The binder studied here covers a helical stretch on the surface of PurS, together with the loops and strand residues beside it. The target, from Clostridia, is a subunit of phosphoribosylformylglycinamidine synthase, and the binder is a nanobody (VHH), numbered sequentially along its chain.

Target sequence: MFEARIYISLKKGILDLEGKTVKHGLKSLGYDQVEDVKTGKYLVLTLSTADRSAAEQAVEEMCEKLLVNKVMEEYTFELREVEE

Starting binder: QVQLQESGGGLVQAGGSLRLSCAASGYTVSDYSNGWYRQAPGKEREFVAAILRSGFTAYADSVKGRFTISRDNAKNTVYLQMNSLKPEDTAVYYCAAQDSGLPSQLYWGQGTQVTVSS

Computed backbone of the complex, before any changes:
């Protein structure tokens, strides 16, 4: 089995409405040193394949087909083999 | 389909008020984060105000105390009340909605012109 840890974030230059809101909220609480806030998503998948190459390809396809908006987001992932 | 339609822009004298509306269809405004951005000629689009799904609101420093964002869930509409308007507030105002689901989506309205005369 493989565990996939997928990190999804907005591409550089894409407006992050929630990040901007959090930044201004933190500044209103007195944290004026906050220069930028970016938000993202974190997924943990368990995959029943035994082949690392097949697991990598599956994660890439899942991201391209469903999990990631390639127009505005980017992703990285880590795979580790885990117990069945 | 998610659609955002802005209204309420126009010409107003300095010190005046306008209320912008963003009517949403294809989603429920309380399920997304909603906001207003503006763009003056020759400038980049800048953050004005937002209301998160939780109801938390935030404002750009340049409008804090003068502008208020709100939403009316029954009318599925987000508002921007703009008071004490200044010529520097002249811009095209855009409504935005952010779905942070899988995948994330960001939706924009067409923009409404606000012109503040001195």
């Amino acid at each position: 089995m493989f565990e996939a840890r997928i990190y999804i974030s907005l591409k550089k230059g894409i407006l992050d409405l929630e990040g901007k809101t959090v930044k201004h909220g933190l500044k209103s609480l007195g944290y004026d040193q906050v220069e930028d806030v970016k938000t993202g998503k974190y997924l943990v998948l368990t995959l029943s394949t035994a082949d690392r190459s097949a697991a990598e390809q599956a994660v890439e396809e899942m991201c391209e087909k469903l999990l990631v908006n390639k127009v505005m987001e980017e992703y990285t992932f880590e795979l580790r083999e885990v117990e069945e | 389909q998610v659609q955002l339609q802005e209204s309420g822009g126009g010409l107003v004298q300095a010190g005046g008020s306008l209320r912008l509306s963003c009517a949403a269809s294809g989603y429920t405004v309380s399920d997304y984060s909603n906001g207003w951005y503006r763009q003056a000629p020759g400038k980049e689009r800048e953050f004005v105000a937002a209301i998160l799904r939780s109801g938390f609101t935030a404002y750009a420093d340049s409008v804090k105390g003068r502008f208020t964002i709100s939403r009316d869930n029954a009318k599925n509409t987000v508002y921007l009340q703009m008071n004490s308007l200044k010529p520097e507030d002249t811009a095209v105002y855009y409504c935005a909605a952010q779905d942070s689901g899988l995948p994330s989506q960001l939706y924009w309205g067409q923009g409404t012109q606000v012109t503040v005369s001195s």

All structures and outcomes here come from computation, and none from experiment. Each step makes replacements in the binder and compares the variant with the running best, initially the starting design.

## Step 1: CDR2 and CDR3

After F56→Y/A58→E/P103→S, does predicted binding go down?

Result: Yes, it is predicted to go down. Beforehand, binder F56 and A58 rest on target T21, F56 also meets G25, and P103 lies against target V68 and N69. All three replacements add polarity, which may suit these contacts poorly, but the variant cannot be placed reliably.

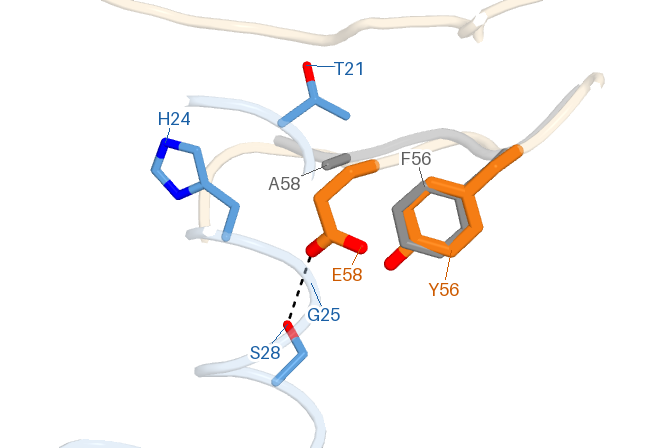
A58→E and F56→Y near target T21, H24, G25 and S28, with old side chains gray, new ones orange and target residues blue. The close-ups each come from a single predicted structure, whose polar contacts are dashed; only those that persist from model to model count as bonds in the text.

## Step 2: Within CDR3

Does S100→I/L102→P/P103→W tend to improve or spoil predicted binding?

Result: It tends to spoil it in the model. Isoleucine cannot make binder S100's hydrogen bond to target E18, and moving the proline may reshape the loop that meets target K41, L43 and V68. The new contacts are uncertain.

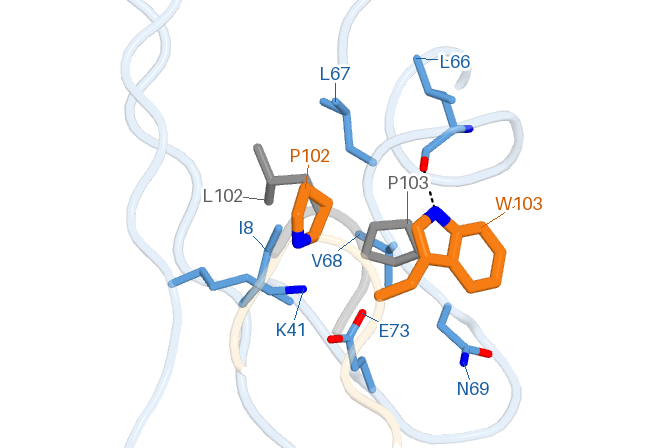
P103→W and L102→P near target K41, L67, V68 and N69.

## Step 3: Positions 35 and 59

How would you classify predicted binding after G35→L/Y59→L: increased, decreased or unchanged?

Result: Decreased, with no dependable model of the complex. Binder G35 grazes target L17 and may leave little room for a side chain. Y59 bonds to target H24 through its backbone, so that contact does not explain the loss.

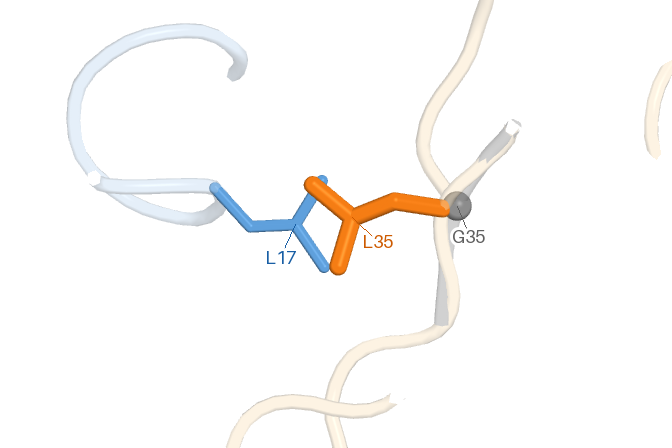
G35→L beside target L17, overlaid on the earlier design's pose.

## Step 4: Across the CDRs

Is predicted binding preserved, improved or reduced following G35→R/R53→K/L102→G?

Result: Reduced, and the binder's placement is uncertain. Lysine keeps the charge with which binder R53 pairs with target E18. However, arginine brings bulk and charge near target L17, and glycine removes the side chain covering target K41 and L43. Either could contribute.

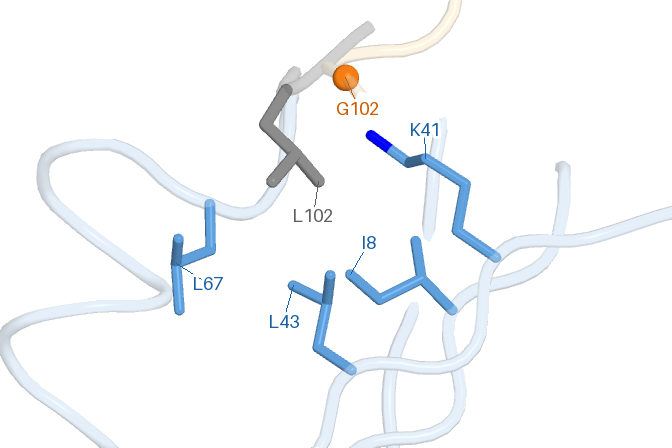
L102→G near target I8, K41, L43 and L67.

## Step 5: Positions 58 and 102

After A58→G/L102→F, does predicted binding go down?

Result: No, it is predicted to go up, and this becomes the running best. Binder F102 keeps leucine's contacts with target K41 and L43 and adds I8 and L67, suggesting that a larger ring suits this mostly hydrophobic patch. G58 eases away from target T21, while binder D61 gains a salt bridge to target K27 and binder K64 a hydrogen bond to target S28. The two replacements share the credit.

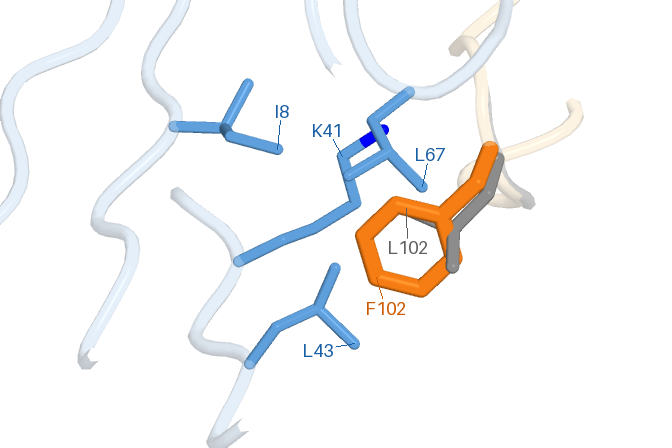
L102→F among target I8, K41, L43 and L67.

## Step 6: Position 50

Does A50→G tend to improve or spoil predicted binding?

Result: It tends to improve it in the model, so G50 is carried forward. Binder A50 presses on target L17, whereas glycine only brushes L17 and T21. Binder L52 now reaches target V22, and F56 trades target T21 for L29, although the bond to target S28 disappears. Removing one methyl group may let CDR2 settle better against the helix.

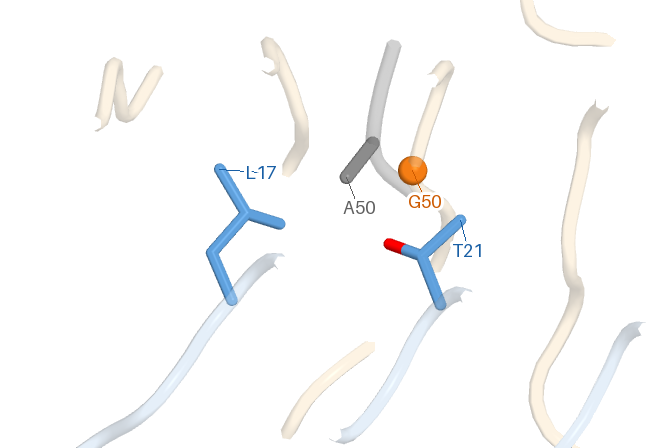
A50→G beside target L17 and T21.

## Step 7: Position 106

How would you classify predicted binding after L106→Y: increased, decreased or unchanged?

Result: Decreased. Binder L106 sits against target L15 and L17, but tyrosine only skims L15, and binder S100 loses its hydrogen bond to target E18. In this setting, the ring apparently finds no substitute for leucine's hydrophobic contacts.

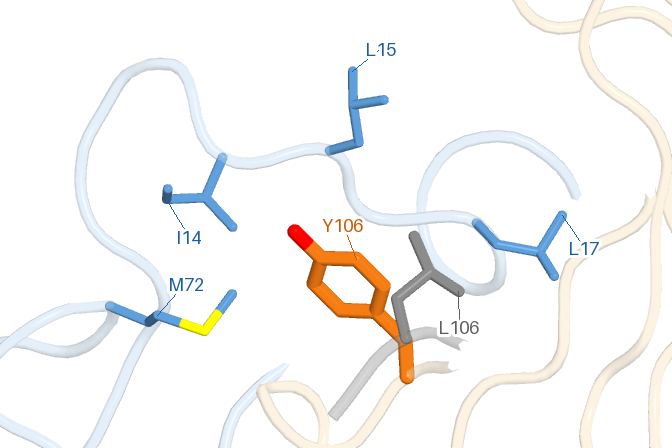
L106→Y near target I14, L15, L17 and M72.

## Step 8: Positions 50, 56 and 98

Is predicted binding preserved, improved or reduced following G50→A/F56→G/Q98→V?

Result: Reduced. Alanine undoes the previous gain's replacement, and G56 lacks the ring that covers target G25 and L29. V98 stays against target L17 but gives up glutamine's hydrogen bonds to target D16 and the backbone of L17 and E18. Binder Y37 also loses its bond to the L17 backbone. The separate effects cannot be untangled.

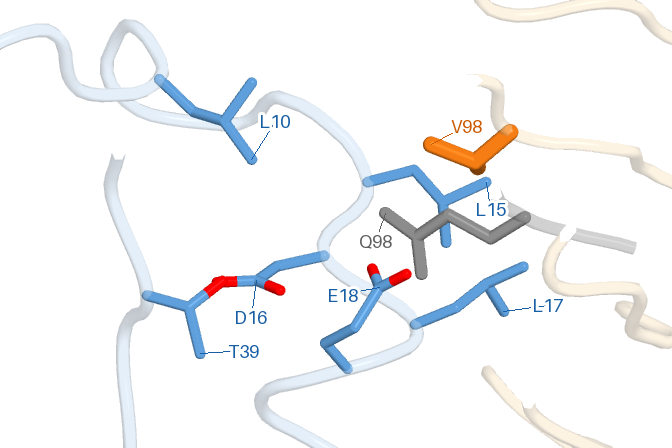
Q98→V near target D16, L17 and E18.

## Step 9: Positions 35, 51 and 100

After G35→D/I51→V/S100→L, does predicted binding go down?

Result: Yes, it is predicted to fall. Binder D35 gains a hydrogen bond to target T21, L100 exchanges serine's bond to target E18 for packing, and position 51 stays marginal. Meanwhile, binder Y37 loses its bond to target L17 and F47 its contact there. A new polar bond may not repay disturbing that leucine's surroundings.

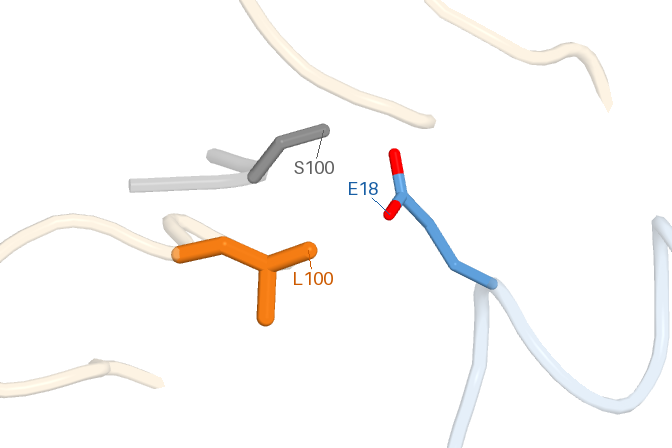
S100→L beside target E18.

## Step 10: Positions 50, 96 and 103

Does G50→A/A96→K/P103→I tend to improve or spoil predicted binding?

Result: It spoils it badly in the model, leaving no reliable arrangement. Binder positions 50 and 96 both border target L17, where added bulk or charge could be costly. Isoleucine also removes the rigid proline, which in the running best rests on target G40.

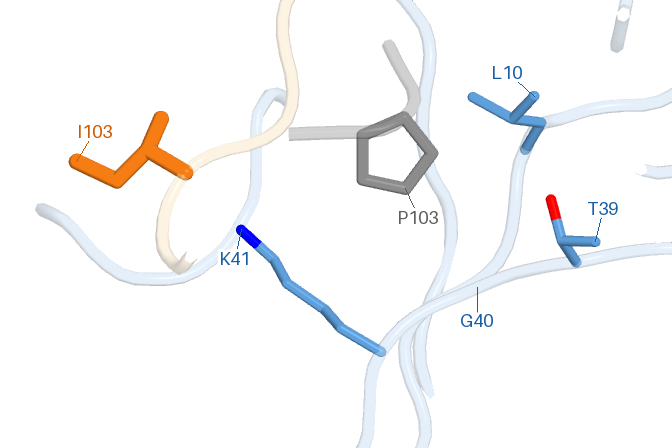
P103→I near target T39, G40 and K41, overlaid on the earlier design's pose.

## Step 11: Positions 50 and 102

How would you classify predicted binding after G50→D/F102→P: increased, decreased or unchanged?

Result: Greatly decreased, and the new contacts cannot be established. Aspartate puts a charge near target L17 and T21. Binder F102 only grazes target K41 in the running best's model, so proline may matter more for loop shape than for lost contact.

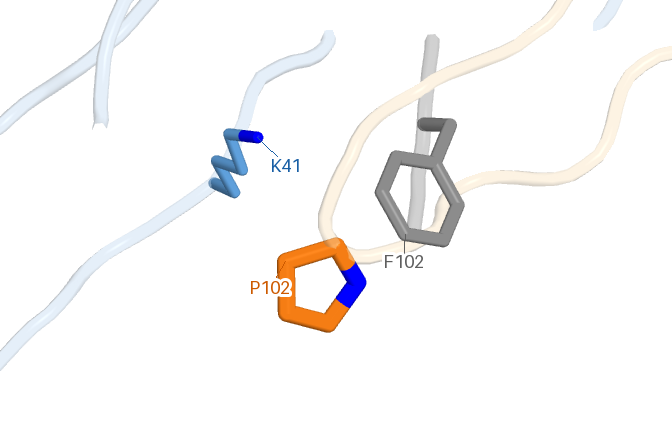
F102→P near target K41, overlaid on the earlier design's pose.

## Step 12: CDR1 and CDR2

Is predicted binding preserved, improved or reduced following G35→Y/G58→E/Y59→H?

Result: Sharply reduced. Binder Y35 makes fuller contact with target L17 than glycine does, but E58 and H59 keep no stable hold, and the bond to target H24 goes. Binder Y37, F47 and L52 lose contacts with target L17, K20 and V22, respectively. Filling both glycine sites may push the binder off the helix.

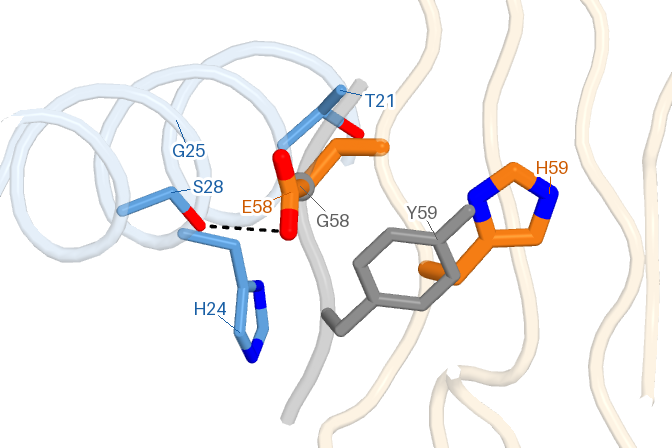
G58→E and Y59→H near target T21, H24, G25 and S28.

## Step 13: CDR1 and CDR3

After S33→I/Q98→V/Q105→S, does predicted binding go down?

Result: No, it is predicted to rise, and all three replacements are kept. Binder I33 lies against target L17 and E18, which serine only brushes, and V98 stays on L17. S105 makes slight contact with target M72. Hydrophobic cover around L17 may outweigh the hydrogen bonds lost from binder Q98 and S100. Valine also appears in step 8, so its own effect remains unclear.

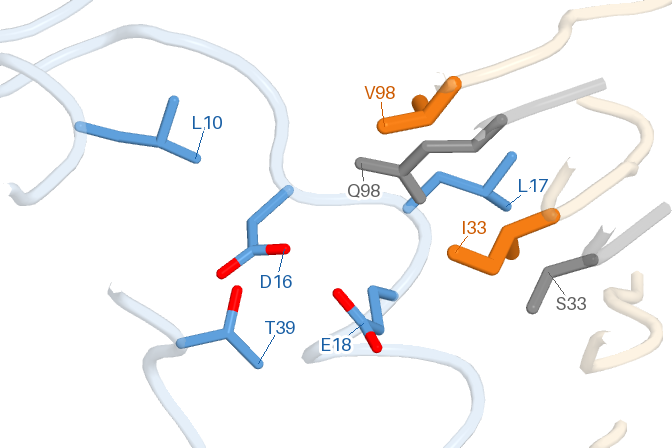
Q98→V and S33→I near target D16, L17 and E18.

## Step 14: Positions 34 and 101

Does N34→P/G101→F tend to improve or spoil predicted binding?

Result: It spoils it severely in the model, and no trustworthy complex emerges. Binder N34 hardly meets target L17, while G101 bonds to target K41 through its backbone. Adding a proline and removing a glycine both restrict the backbone, which could distort the binding loops.

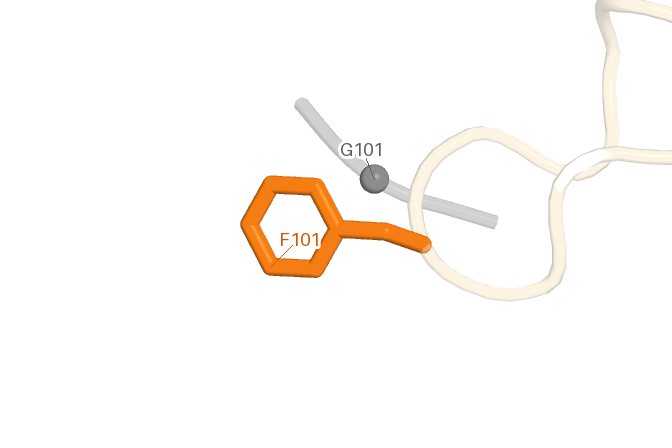
G101→F, with no target residue close enough to be drawn.

## Step 15: Positions 50, 100 and 104

How would you classify predicted binding after G50→E/S100→G/S104→L: increased, decreased or unchanged?

Result: Greatly decreased, with the binding position unresolved. Glutamate brings bulk and charge near target L17, and leucine lacks the hydroxyl with which binder S104 bonds to target K41 and E73. Both are plausible causes, whereas binder S100 has little contact to lose.

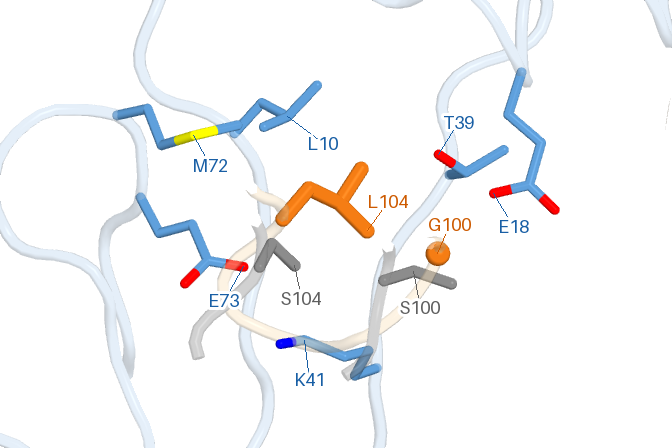
S104→L and S100→G near target E18, K41 and E73, overlaid on the earlier design's pose.

## Step 16: Position 52

Is predicted binding preserved, improved or reduced following L52→K?

Result: Reduced. Binder K52 forms a salt bridge with target E18 and still meets T21, but gives up leucine's contact with V22. Binder Y37 also loses its bond to the backbone of target L17. Hydrophobic fit seems worth more here than a charge pair.

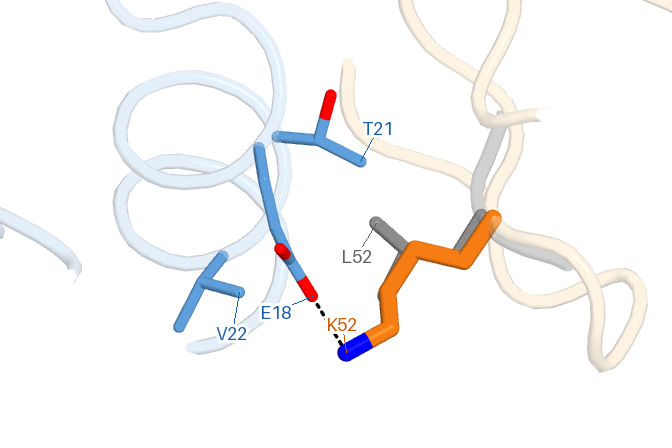
L52→K near target E18, T21 and V22.

## Step 17: Positions 32, 34 and 106

After Y32→L/N34→W/L106→Y, does predicted binding go down?

Result: No, it is predicted to go up, making this the running best. Binder L106 here rests on target M72. Tyrosine keeps that contact, adds target L10 and E73, and hydrogen-bonds to E73 as binder S104 stops doing so. L32 and W34 make little or no contact but might reshape the binder. Given step 7, tyrosine's value appears to depend on the other replacements present.

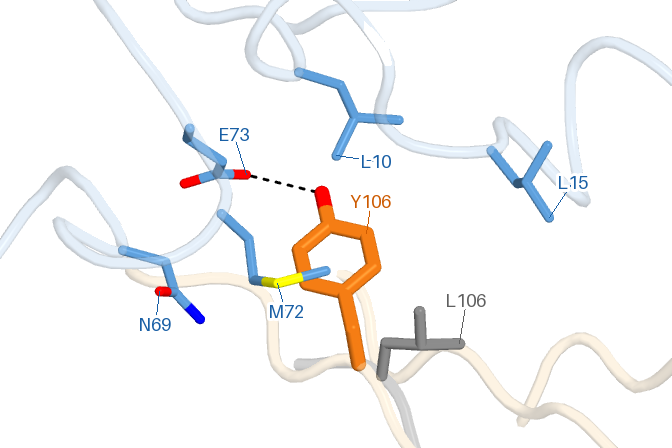
L106→Y near target L10, M72 and E73.

## What the predictions favor

The best design overall comes from step 17 and retains the replacements of steps 5, 6 and 13. It is predicted to bind far better than the start, with a confidently modelled interface.

Final binder: QVQLQESGGGLVQAGGSLRLSCAASGYTVSDLIWGWYRQAPGKEREFVAGILRSGFTGYADSVKGRFTISRDNAKNTVYLQMNSLKPEDTAVYYCAAVDSGFPSSYYWGQGTQVTVSS

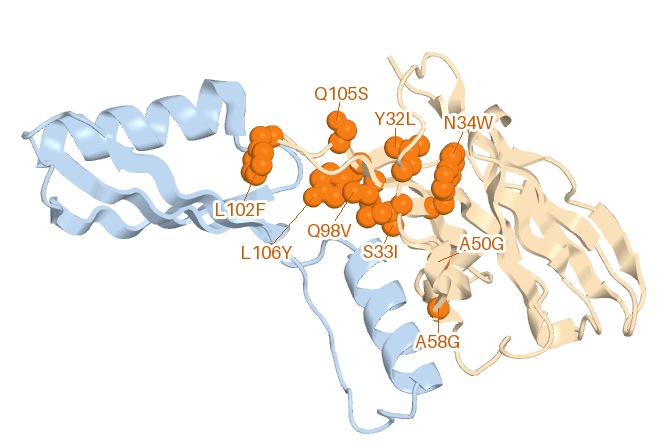
The whole final complex, with the target pale blue, the binder pale orange and side chains that differ from the start as orange spheres.

The predictions favor hydrophobic cover for target L15 and L17, supplied by binder I33, Y37, F47, V98 and W108, with Y37 also bonding to the L17 backbone. Along the target helix, they favor nonpolar L52 and F56 on the binder, small glycines at 35, 50 and 58, and acidic D61 opposite target K27.

In CDR3, they favor an aromatic ring at 102 for target I8, K41, L43 and L67, flanked by G101 and P103, with a small hydroxyl at 104 for target K41. In the final setting, Y106 offers a ring for target L10 and M72 and a hydroxyl for E73.

The models argue against bulk or charge at binder positions 35, 50 and 58, new prolines at 34 or 102, and trading L52's hydrophobic contact for a salt bridge. Only the preferences for G50 over alanine and L52 over lysine are isolated among these, so the rest are more tentative.